# Mutations in a minibinder against the endonuclease VapC

The target was the tRNA(fMet)-specific endonuclease VapC from an unclassified Candidatus Hydrogenedentes bacterium.

Target sequence: MKAIDTNVLVRFLVCDDADMTERARCLFEQARDKSEPLLIPTLVLLETLWVLRSSYAFSRDTIIESVKQLLVLPSVTFESYGLVRAFIHEATSASTDLADIIIGLQAKTAGAETTMTFDSKAAKSVLFTMMPL

Starting binder: GSSSRKARQKALLLTIIIKKVKNLAKFKGKGIHTLKIKAKTKDGEEVEVEVKVNVLPFEKDGEEYLFVNASIPSDISPEDAENILKQIREQLQ

Backbone model:
């Protein structure tokens, strides 16, 4: 089983460089043909969300939709499907920054009861707790 | 002179799955297609844009699908997204 990095995933989704997108698509096609899905690590998902929002300025809703569609694609597997499903639920029902949702969910998966933050916007999420004064 | 409108940011990220198409074999070995899409700009003008779509056929539960990705230029109205998706679905069938 092979993993993919952020650049491979971004080229596949964004289709902004024909040569690199075709090379990424061929990797996905090979994974399909061999029934050996490509692993999307949680760190790659996190970085991808940040790149799509901050570097490309795609809307929140279209980024969430792309992740939903990736869940259906047999060519990929996620490090934690439970985390991805929880991310989609939280991202759809709240306005918390997408990357922060992954950070908070990963912390809970690791056994944390909360994630401390200085960001008052992140603290609106039940995943985070505002730093005390 | 020609007016160069170089968009630095994409307006829409489109990731869609199209269920069972009549001619899935035509996408075997070909991944990127250029589609001509009639879309409305943010100013309300109808224009024809060339959209590159990344197409990956796959099977799930005995059904055939296309996994399709595209980015739409930033001068296109985001409100036109449903019209754009409809045209992409029609042209890939």
């Amino acid at each position: 089983m092979k993993a993919i990095d952020t650049n491979v995933l971004v080229r596949f989704l964004v289709c902004d460089d024909a040569d690199m997108t075709e090379r990424a698509r061929c990797l996905f096609e090979q994974a399909r043909d061999k029934s050996e899905p490509l692993l999307i690590p949680t760190l790659v998902l996190l970085e991808t969300l940040w790149v799509l929002r901050s570097s490309y300025a795609f809307s929140r809703d279209t980024i969430i939709e792309s992740v939903k569609q990736l869940l259906v694609l047999p060519s990929v597997t996620f490090e934690s499907y439970g985390l991805v499903r929880a991310f989609i639920h939280e991202a759809t029902s709240a306005s918390t920054d997408l990357a922060d949702i992954i950070i908070g969910l990963q912390a809970k998966t690791a056994g944390a009861e909360t994630t401390m933050t200085f960001d008052s916007k992140a603290a609106k999420s039940v995943l985070f707790t505002m730093m005390p004064l | 002179g020609s007016s160069s409108r170089k968009a630095r940011q994409k307006a829409l990220l489109l990731t869609i799955i199209i269920k069972k198409v009549k001619n899935l074999a035509k996408f075997k070995g070909k991944g990127i297609h250029t589609l001509k899409i009639k879309a409305k700009t943010k100013d309300g003008e109808e224009v024809e844009v060339e959209v590159k779509v990344n197409v990956l056929p796959f099977e799930k539960d005995g059904e055939e699908y296309l996994f399709v990705n595209a980015s739409i230029p930033s001068d296109i109205s985001p409100e036109d997204a449903e019209n754009i998706l409809k045209q992409i679905r029609e042209q890939l069938q």

All structures and binding effects were computed rather than measured, and may be mistaken.

(1) In the Thr15→His/Ile17→Met/Leu56→Met mutant, predicted binding was weaker than in the starting binder, which remained the working design. On the binder's first strand, Thr15 had hydrogen-bonded to target Ser66, and Ile17 had rested against target Gln69 and Val72. Neither replacement held a steady contact, and the pose shifted. Met56 kept the leucine's partners, suggesting that the fault lay in the first strand, although no mutation was tested alone.

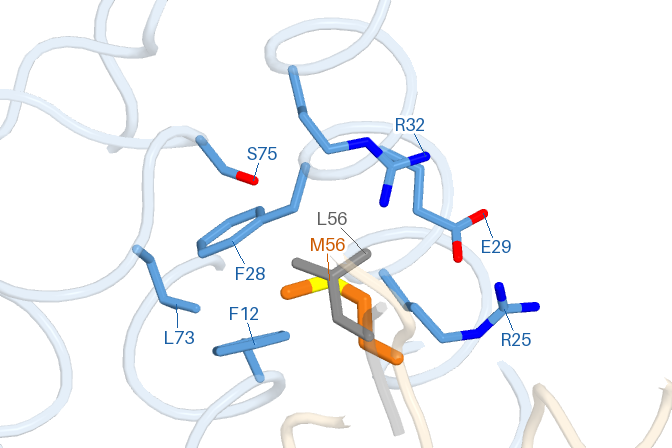
Leu56→Met, with the old side chain in gray, the new one in orange, and target residues including Phe12, Phe28 and Leu73 in blue. Dashes in these pictures mark polar contacts in a single prediction; a bond that most other predictions lack is treated as absent in the text.

(2) Adding Lys10→Arg to the binder was expected to make little difference to binding, and it was not kept. The loop lysine had lain against target Phe58, whereas the arginine only grazed target Tyr56 and Ala57. A new salt bridge between binder Lys30 and target Glu29 may have offset the lost packing.

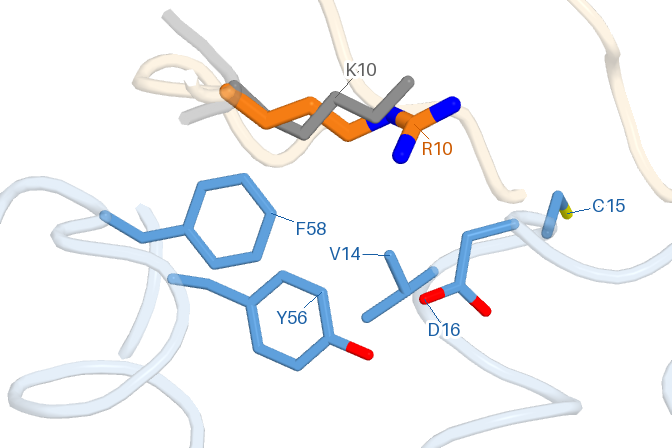
Lys10→Arg, shown with target Val14, Tyr56 and Phe58.

(3) According to the structural model, Gly29→Leu/Ile32→Val/Lys52→Glu decreased binding, and the mutant was dropped. On the second strand, Val32 lost the isoleucine's contact with target Ala18 but gained a backbone hydrogen bond to target Glu22. Leu29 gave up the glycine's faint contact with target Arg25, and position 52 stayed marginal. These small changes did not clearly explain the decline.

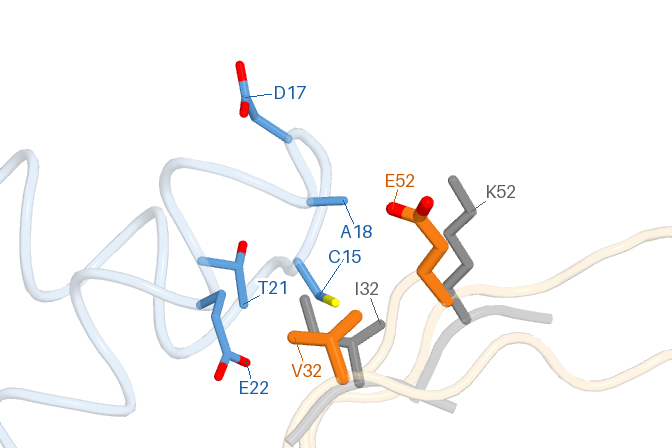
Ile32→Val and Lys52→Glu, shown with target Cys15, Ala18, Thr21 and Glu22.

(4) The Leu56→Trp mutant seemed, in the model, to bind far less strongly than the working design and was discarded. Leu56, on the third strand, had sat among target Phe12, Arg25, Phe28, Glu29 and Leu73. With tryptophan, the binder could not be placed reliably. Since methionine had preserved these contacts, the site probably accommodated a flexible aliphatic chain but not a bulky, rigid indole.

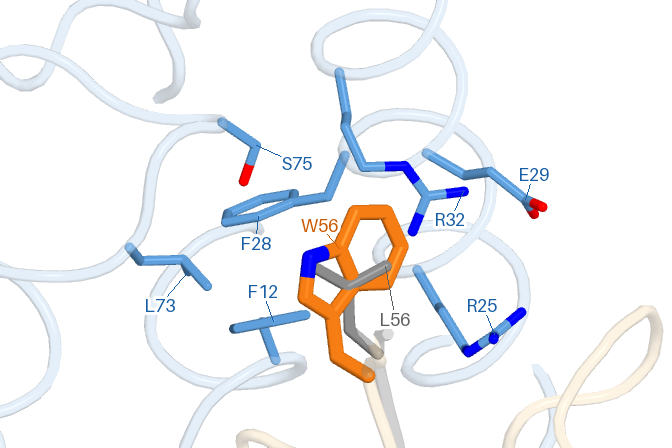
Leu56→Trp, shown with target Phe12, Arg25, Phe28, Glu29 and Leu73.

(5) In the Leu13→Arg/Ile17→Leu/Lys30→Gly mutant, computed binding was far weaker, and the working design stood. Binder Leu13 had occupied a hydrophobic patch formed by target Val14, Leu52 and Phe58. No dependable complex emerged for the mutant. Placing a charge in that patch was a plausible cause, though reshaping residue 17 or loosening the loop at residue 30 could have contributed.

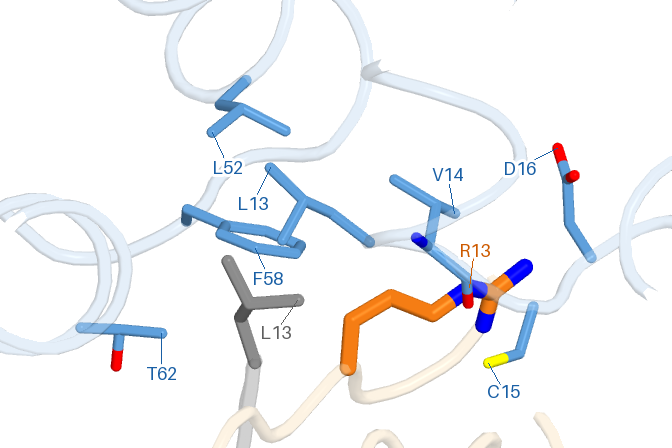
Binder Leu13→Arg, shown with target Val14, Leu52 and Phe58.

(6) Adding Ile32→Val/Asn69→Ser was predicted to tighten binding, and this mutant became the working design. On the fourth strand, Asn69 had hydrogen-bonded to the backbone of target Phe12, and the shorter serine bonded to the backbone of target Leu13 as well. Val32 exchanged target Ala18 for Cys15 and again made a backbone hydrogen bond to target Glu22. Because the valine had also appeared in a weaker mutant, the serine was perhaps the likelier contributor, but neither was isolated.

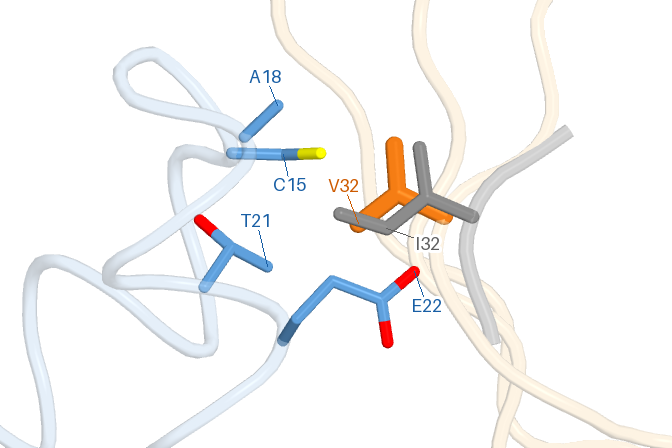
Ile32→Val, shown with target Cys15, Ala18, Thr21 and Glu22.

(7) In the model, Thr15→Asp sharply decreased binding, and it was rejected. The threonine had hydrogen-bonded to target Ser66 and fitted against both it and Gln69. Aspartate found no lasting partner, and binder Ile17 came away from target Gln69 and Val72. A charged side chain poorly suited to β-strands apparently could not replace a neutral, β-branched one here.

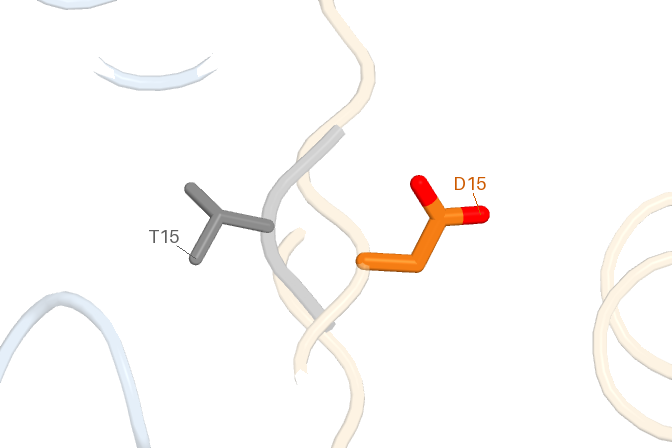
Thr15→Asp, with the old binder laid onto the new pose and no target residue near enough to draw.

(8) The Lys10→Trp/Leu13→His/Gly31→Glu mutant appeared to bind much less strongly in the prediction and was set aside. Its position on the target was uncertain, so new contacts could not be assigned. Histidine may have been too polar to replace binder Leu13 against target Val14 and Phe58. The bulk of Trp10, or an acid at position 31 near target Glu22, could also have interfered.

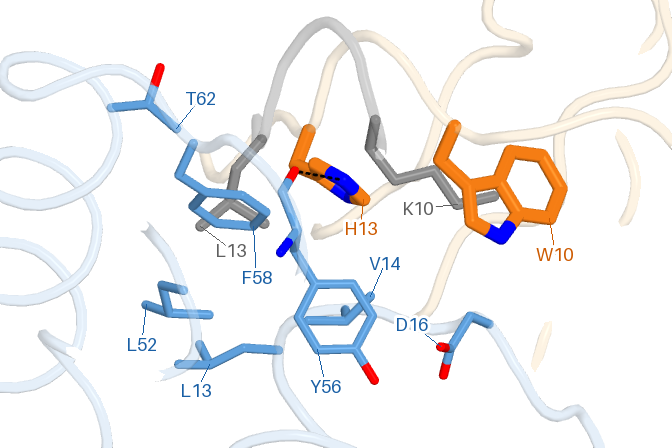
Binder Leu13→His and Lys10→Trp, shown with target Val14, Leu52, Tyr56 and Phe58.

(9) In the Phe67→Pro mutant, the modelled association was far weaker than in the working design, which was retained. Phe67, on the fourth strand, had nestled against target Phe12, Gln69, Leu70 and Leu73. The mutant had no well-defined binding mode. Proline removed both the aromatic ring and a backbone hydrogen-bond donor, so it probably harmed the packing and the sheet alike.

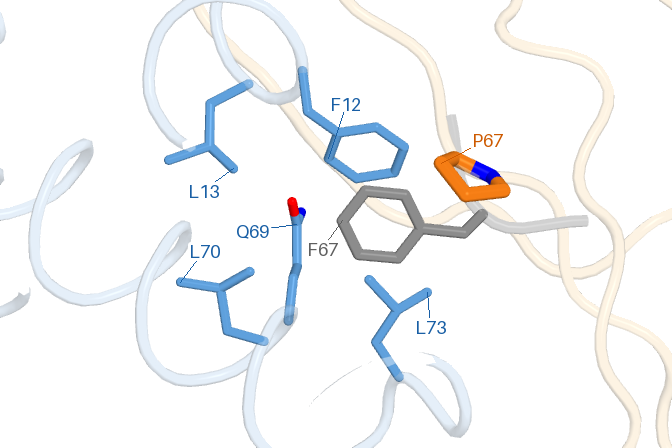
Phe67→Pro, shown with target Phe12, Gln69, Leu70 and Leu73.

(10) Adding Gln9→Leu/Pro57→Met left expected binding about the same, and neither mutation was carried forward. Residue 9 only brushed the target in either form. Residue 57 hydrogen-bonded to target Arg32 through its backbone before and after, which probably explained why its side chain mattered little.

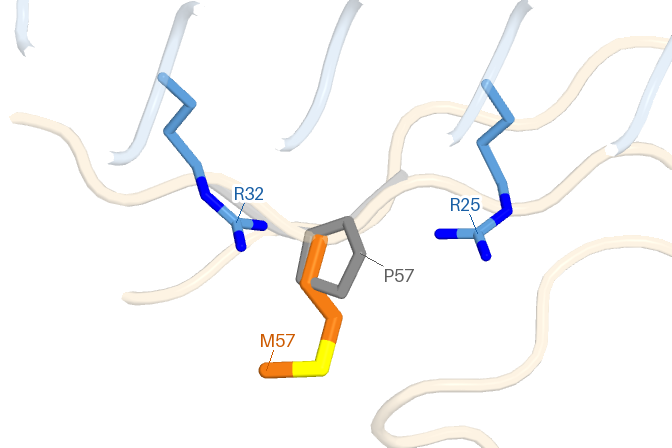
Pro57→Met, shown with target Arg25 and Arg32.

(11) According to the structural model, Lys28→Glu increased binding, and it entered the working design. The loop lysine had made no consistent contact, whereas the glutamate formed a salt bridge with target Arg32. The backbone of neighbouring binder Gly29 also gained a hydrogen bond to target Glu29. These gains apparently outweighed repulsion between the new carboxylate and that same target glutamate.

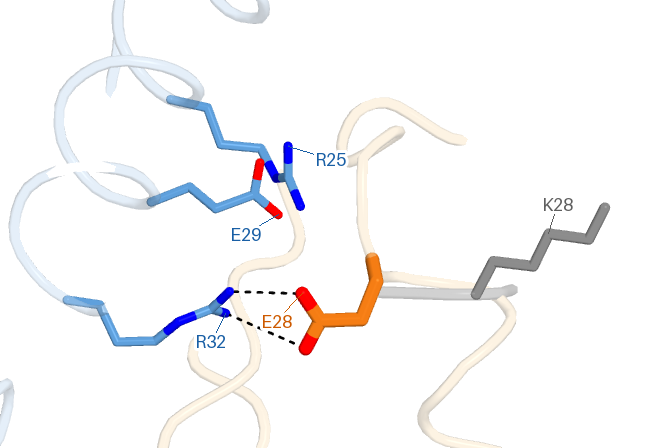
Lys28→Glu, shown with target Arg25, Glu29 and Arg32, the old binder laid onto the new pose.

(12) The Leu13→Ile/Phe67→Ala mutant was predicted to bind far less strongly and was not adopted. Binder Ile13 kept target Phe58 but lost Val14 and Leu52. Ala67 reached only target Gln69, leaving the ring's hydrophobic partners behind. New backbone hydrogen bonds to target Gln69 evidently did not compensate, although the loss could not be apportioned between the mutations.

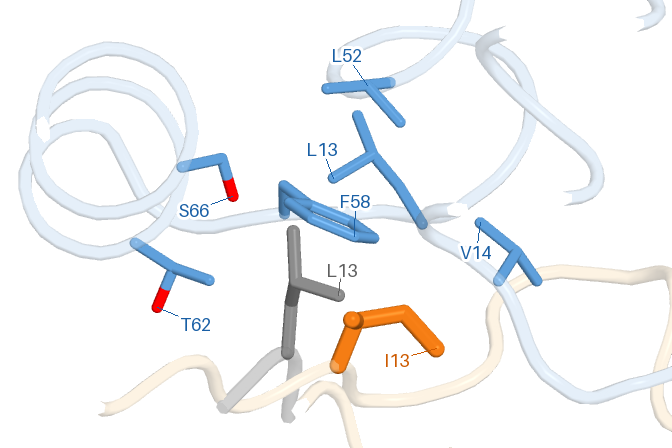
Binder Leu13→Ile, shown with target Val14, Leu52 and Phe58.

(13) In the Ala11→Val/Gly31→Pro/Phe58→Ser mutant, computed binding was much weaker, and the working design was unchanged. Binder Phe58 had covered target Val72, Leu73 and Pro74, Ala11 had touched the target's own Phe58, and the Gly31 backbone had bonded to target Glu22. The mutant could not be positioned with confidence. Lost aromatic packing, a constrained loop and crowding at residue 11 were all possible causes.

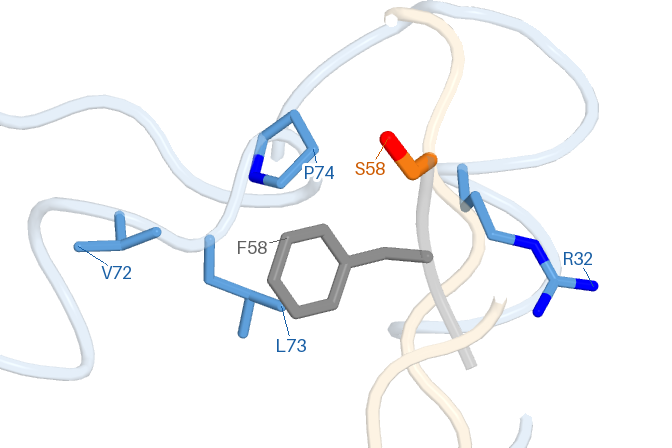
Binder Phe58→Ser, shown with target Val72, Leu73 and Pro74, the mutant laid onto the earlier pose.

(14) Adding Leu12→Glu/Phe27→Tyr/Val55→Ala was expected to make binding tighter, and all three joined the working design. Leu12 had scarcely reached the target, whereas Glu12 hydrogen-bonded to target Ser59 and Thr62 and to the Ser59 backbone. Residues 27 and 55 kept their backbone bonds to target Arg25. Binder Ala70 gained a backbone bond to target Leu13, while Thr15 lost its hydrogen bond to target Ser66. A carboxylate meeting hydroxyl and amide donors was the likeliest explanation, though it was not tested alone.

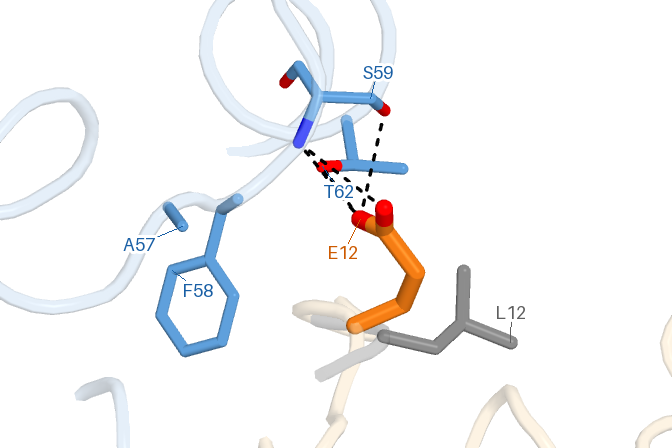
Leu12→Glu, shown with target Phe58, Ser59 and Thr62.

(15) In the model, Lys30→Glu/Phe67→Lys greatly decreased binding, and the mutant was discarded. No trustworthy arrangement of the two chains was obtained. Lysine was probably a poor substitute for the ring against target Phe12, Leu70 and Leu73, consistent with the proline- and alanine-containing mutants. Lys30 had only skimmed target Glu22 and Arg25, but an effect of its charge reversal could not be excluded.

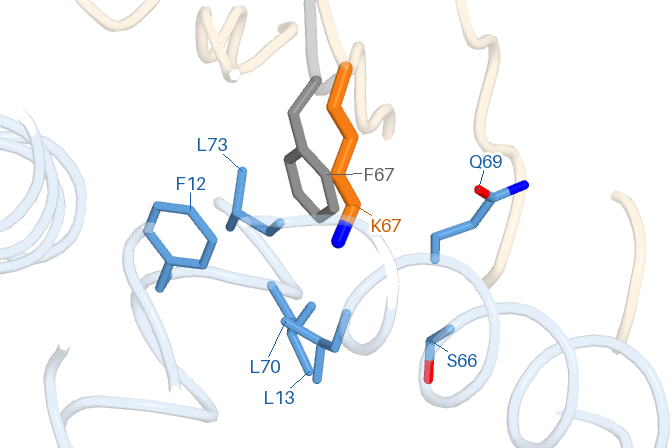
Phe67→Lys, shown with target Phe12, Leu70 and Leu73, the mutant laid onto the earlier pose.

(16) The Leu13→Pro/Ile17→Pro/Val32→Ile mutant seemed, by computation, to bind far less strongly and was not kept. Binder Pro13 retained only target Ser66, Pro17 had no stable contact, and Ile32 touched only target Thr21. Binder Glu12 also lost its hold on target Ser59, suggesting that the prolines had distorted the first strand.

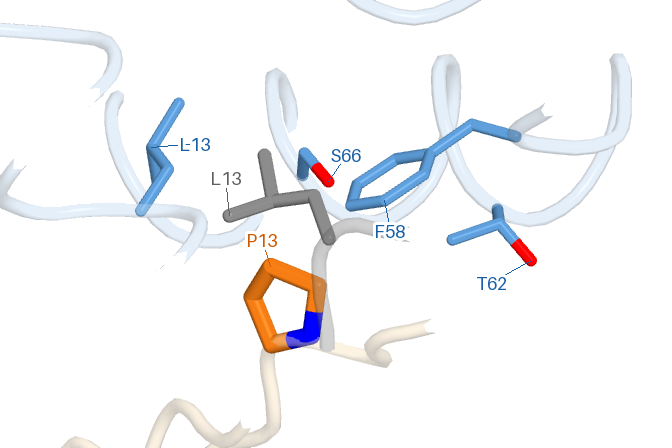
Binder Leu13→Pro, shown with target Leu13, Phe58, Thr62 and Ser66, the old binder laid onto the new pose.

The best design overall was mutant 14, carrying Leu12→Glu/Phe27→Tyr/Lys28→Glu/Ile32→Val/Val55→Ala/Asn69→Ser. It was predicted to bind far better than the starting binder, with a confidently modelled interface.

Final binder: GSSSRKARQKAELLTIIIKKVKNLAKYEGKGVHTLKIKAKTKDGEEVEVEVKVNALPFEKDGEEYLFVSASIPSDISPEDAENILKQIREQLQ

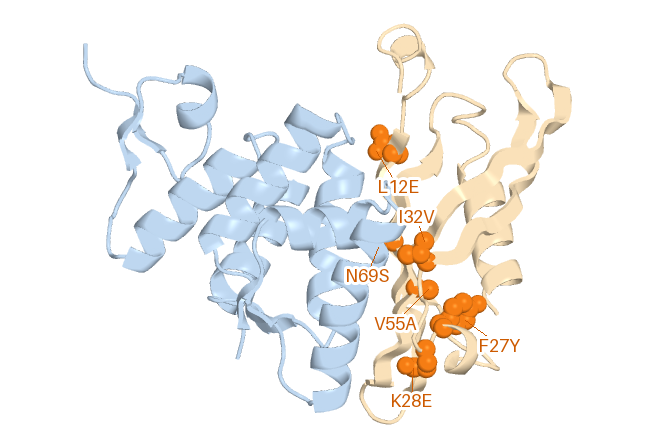
The final complex, with the target in pale blue, the binder in pale orange and the side chains that differ from the start as orange spheres.

Overall, the predictions favored a sheet presenting well-fitted hydrophobic side chains. Binder Leu56 and Phe67 met target Phe12 and Leu73, binder Leu13 met target Val14 and Phe58, and binder Ile17 and Phe58 met target Val72. The most direct evidence supported a medium-sized aliphatic residue at 56, an aromatic ring at 67 and a neutral threonine at 15.

Around this core, the predictions favored glutamate at 28, paired with target Arg32. As parts of combined mutations, they also favored glutamate at 12 beside target Ser59 and Thr62, a small hydroxyl at 69 against the target backbone, and valine at 32. Positions 9, 10 and 57 tolerated some change. The predictions disfavored tryptophan at 56, aspartate at 15 and proline at 67, as well as every combination that put a polar residue or proline at 13, put proline at 17, or removed the binder's rings at 58 or 67.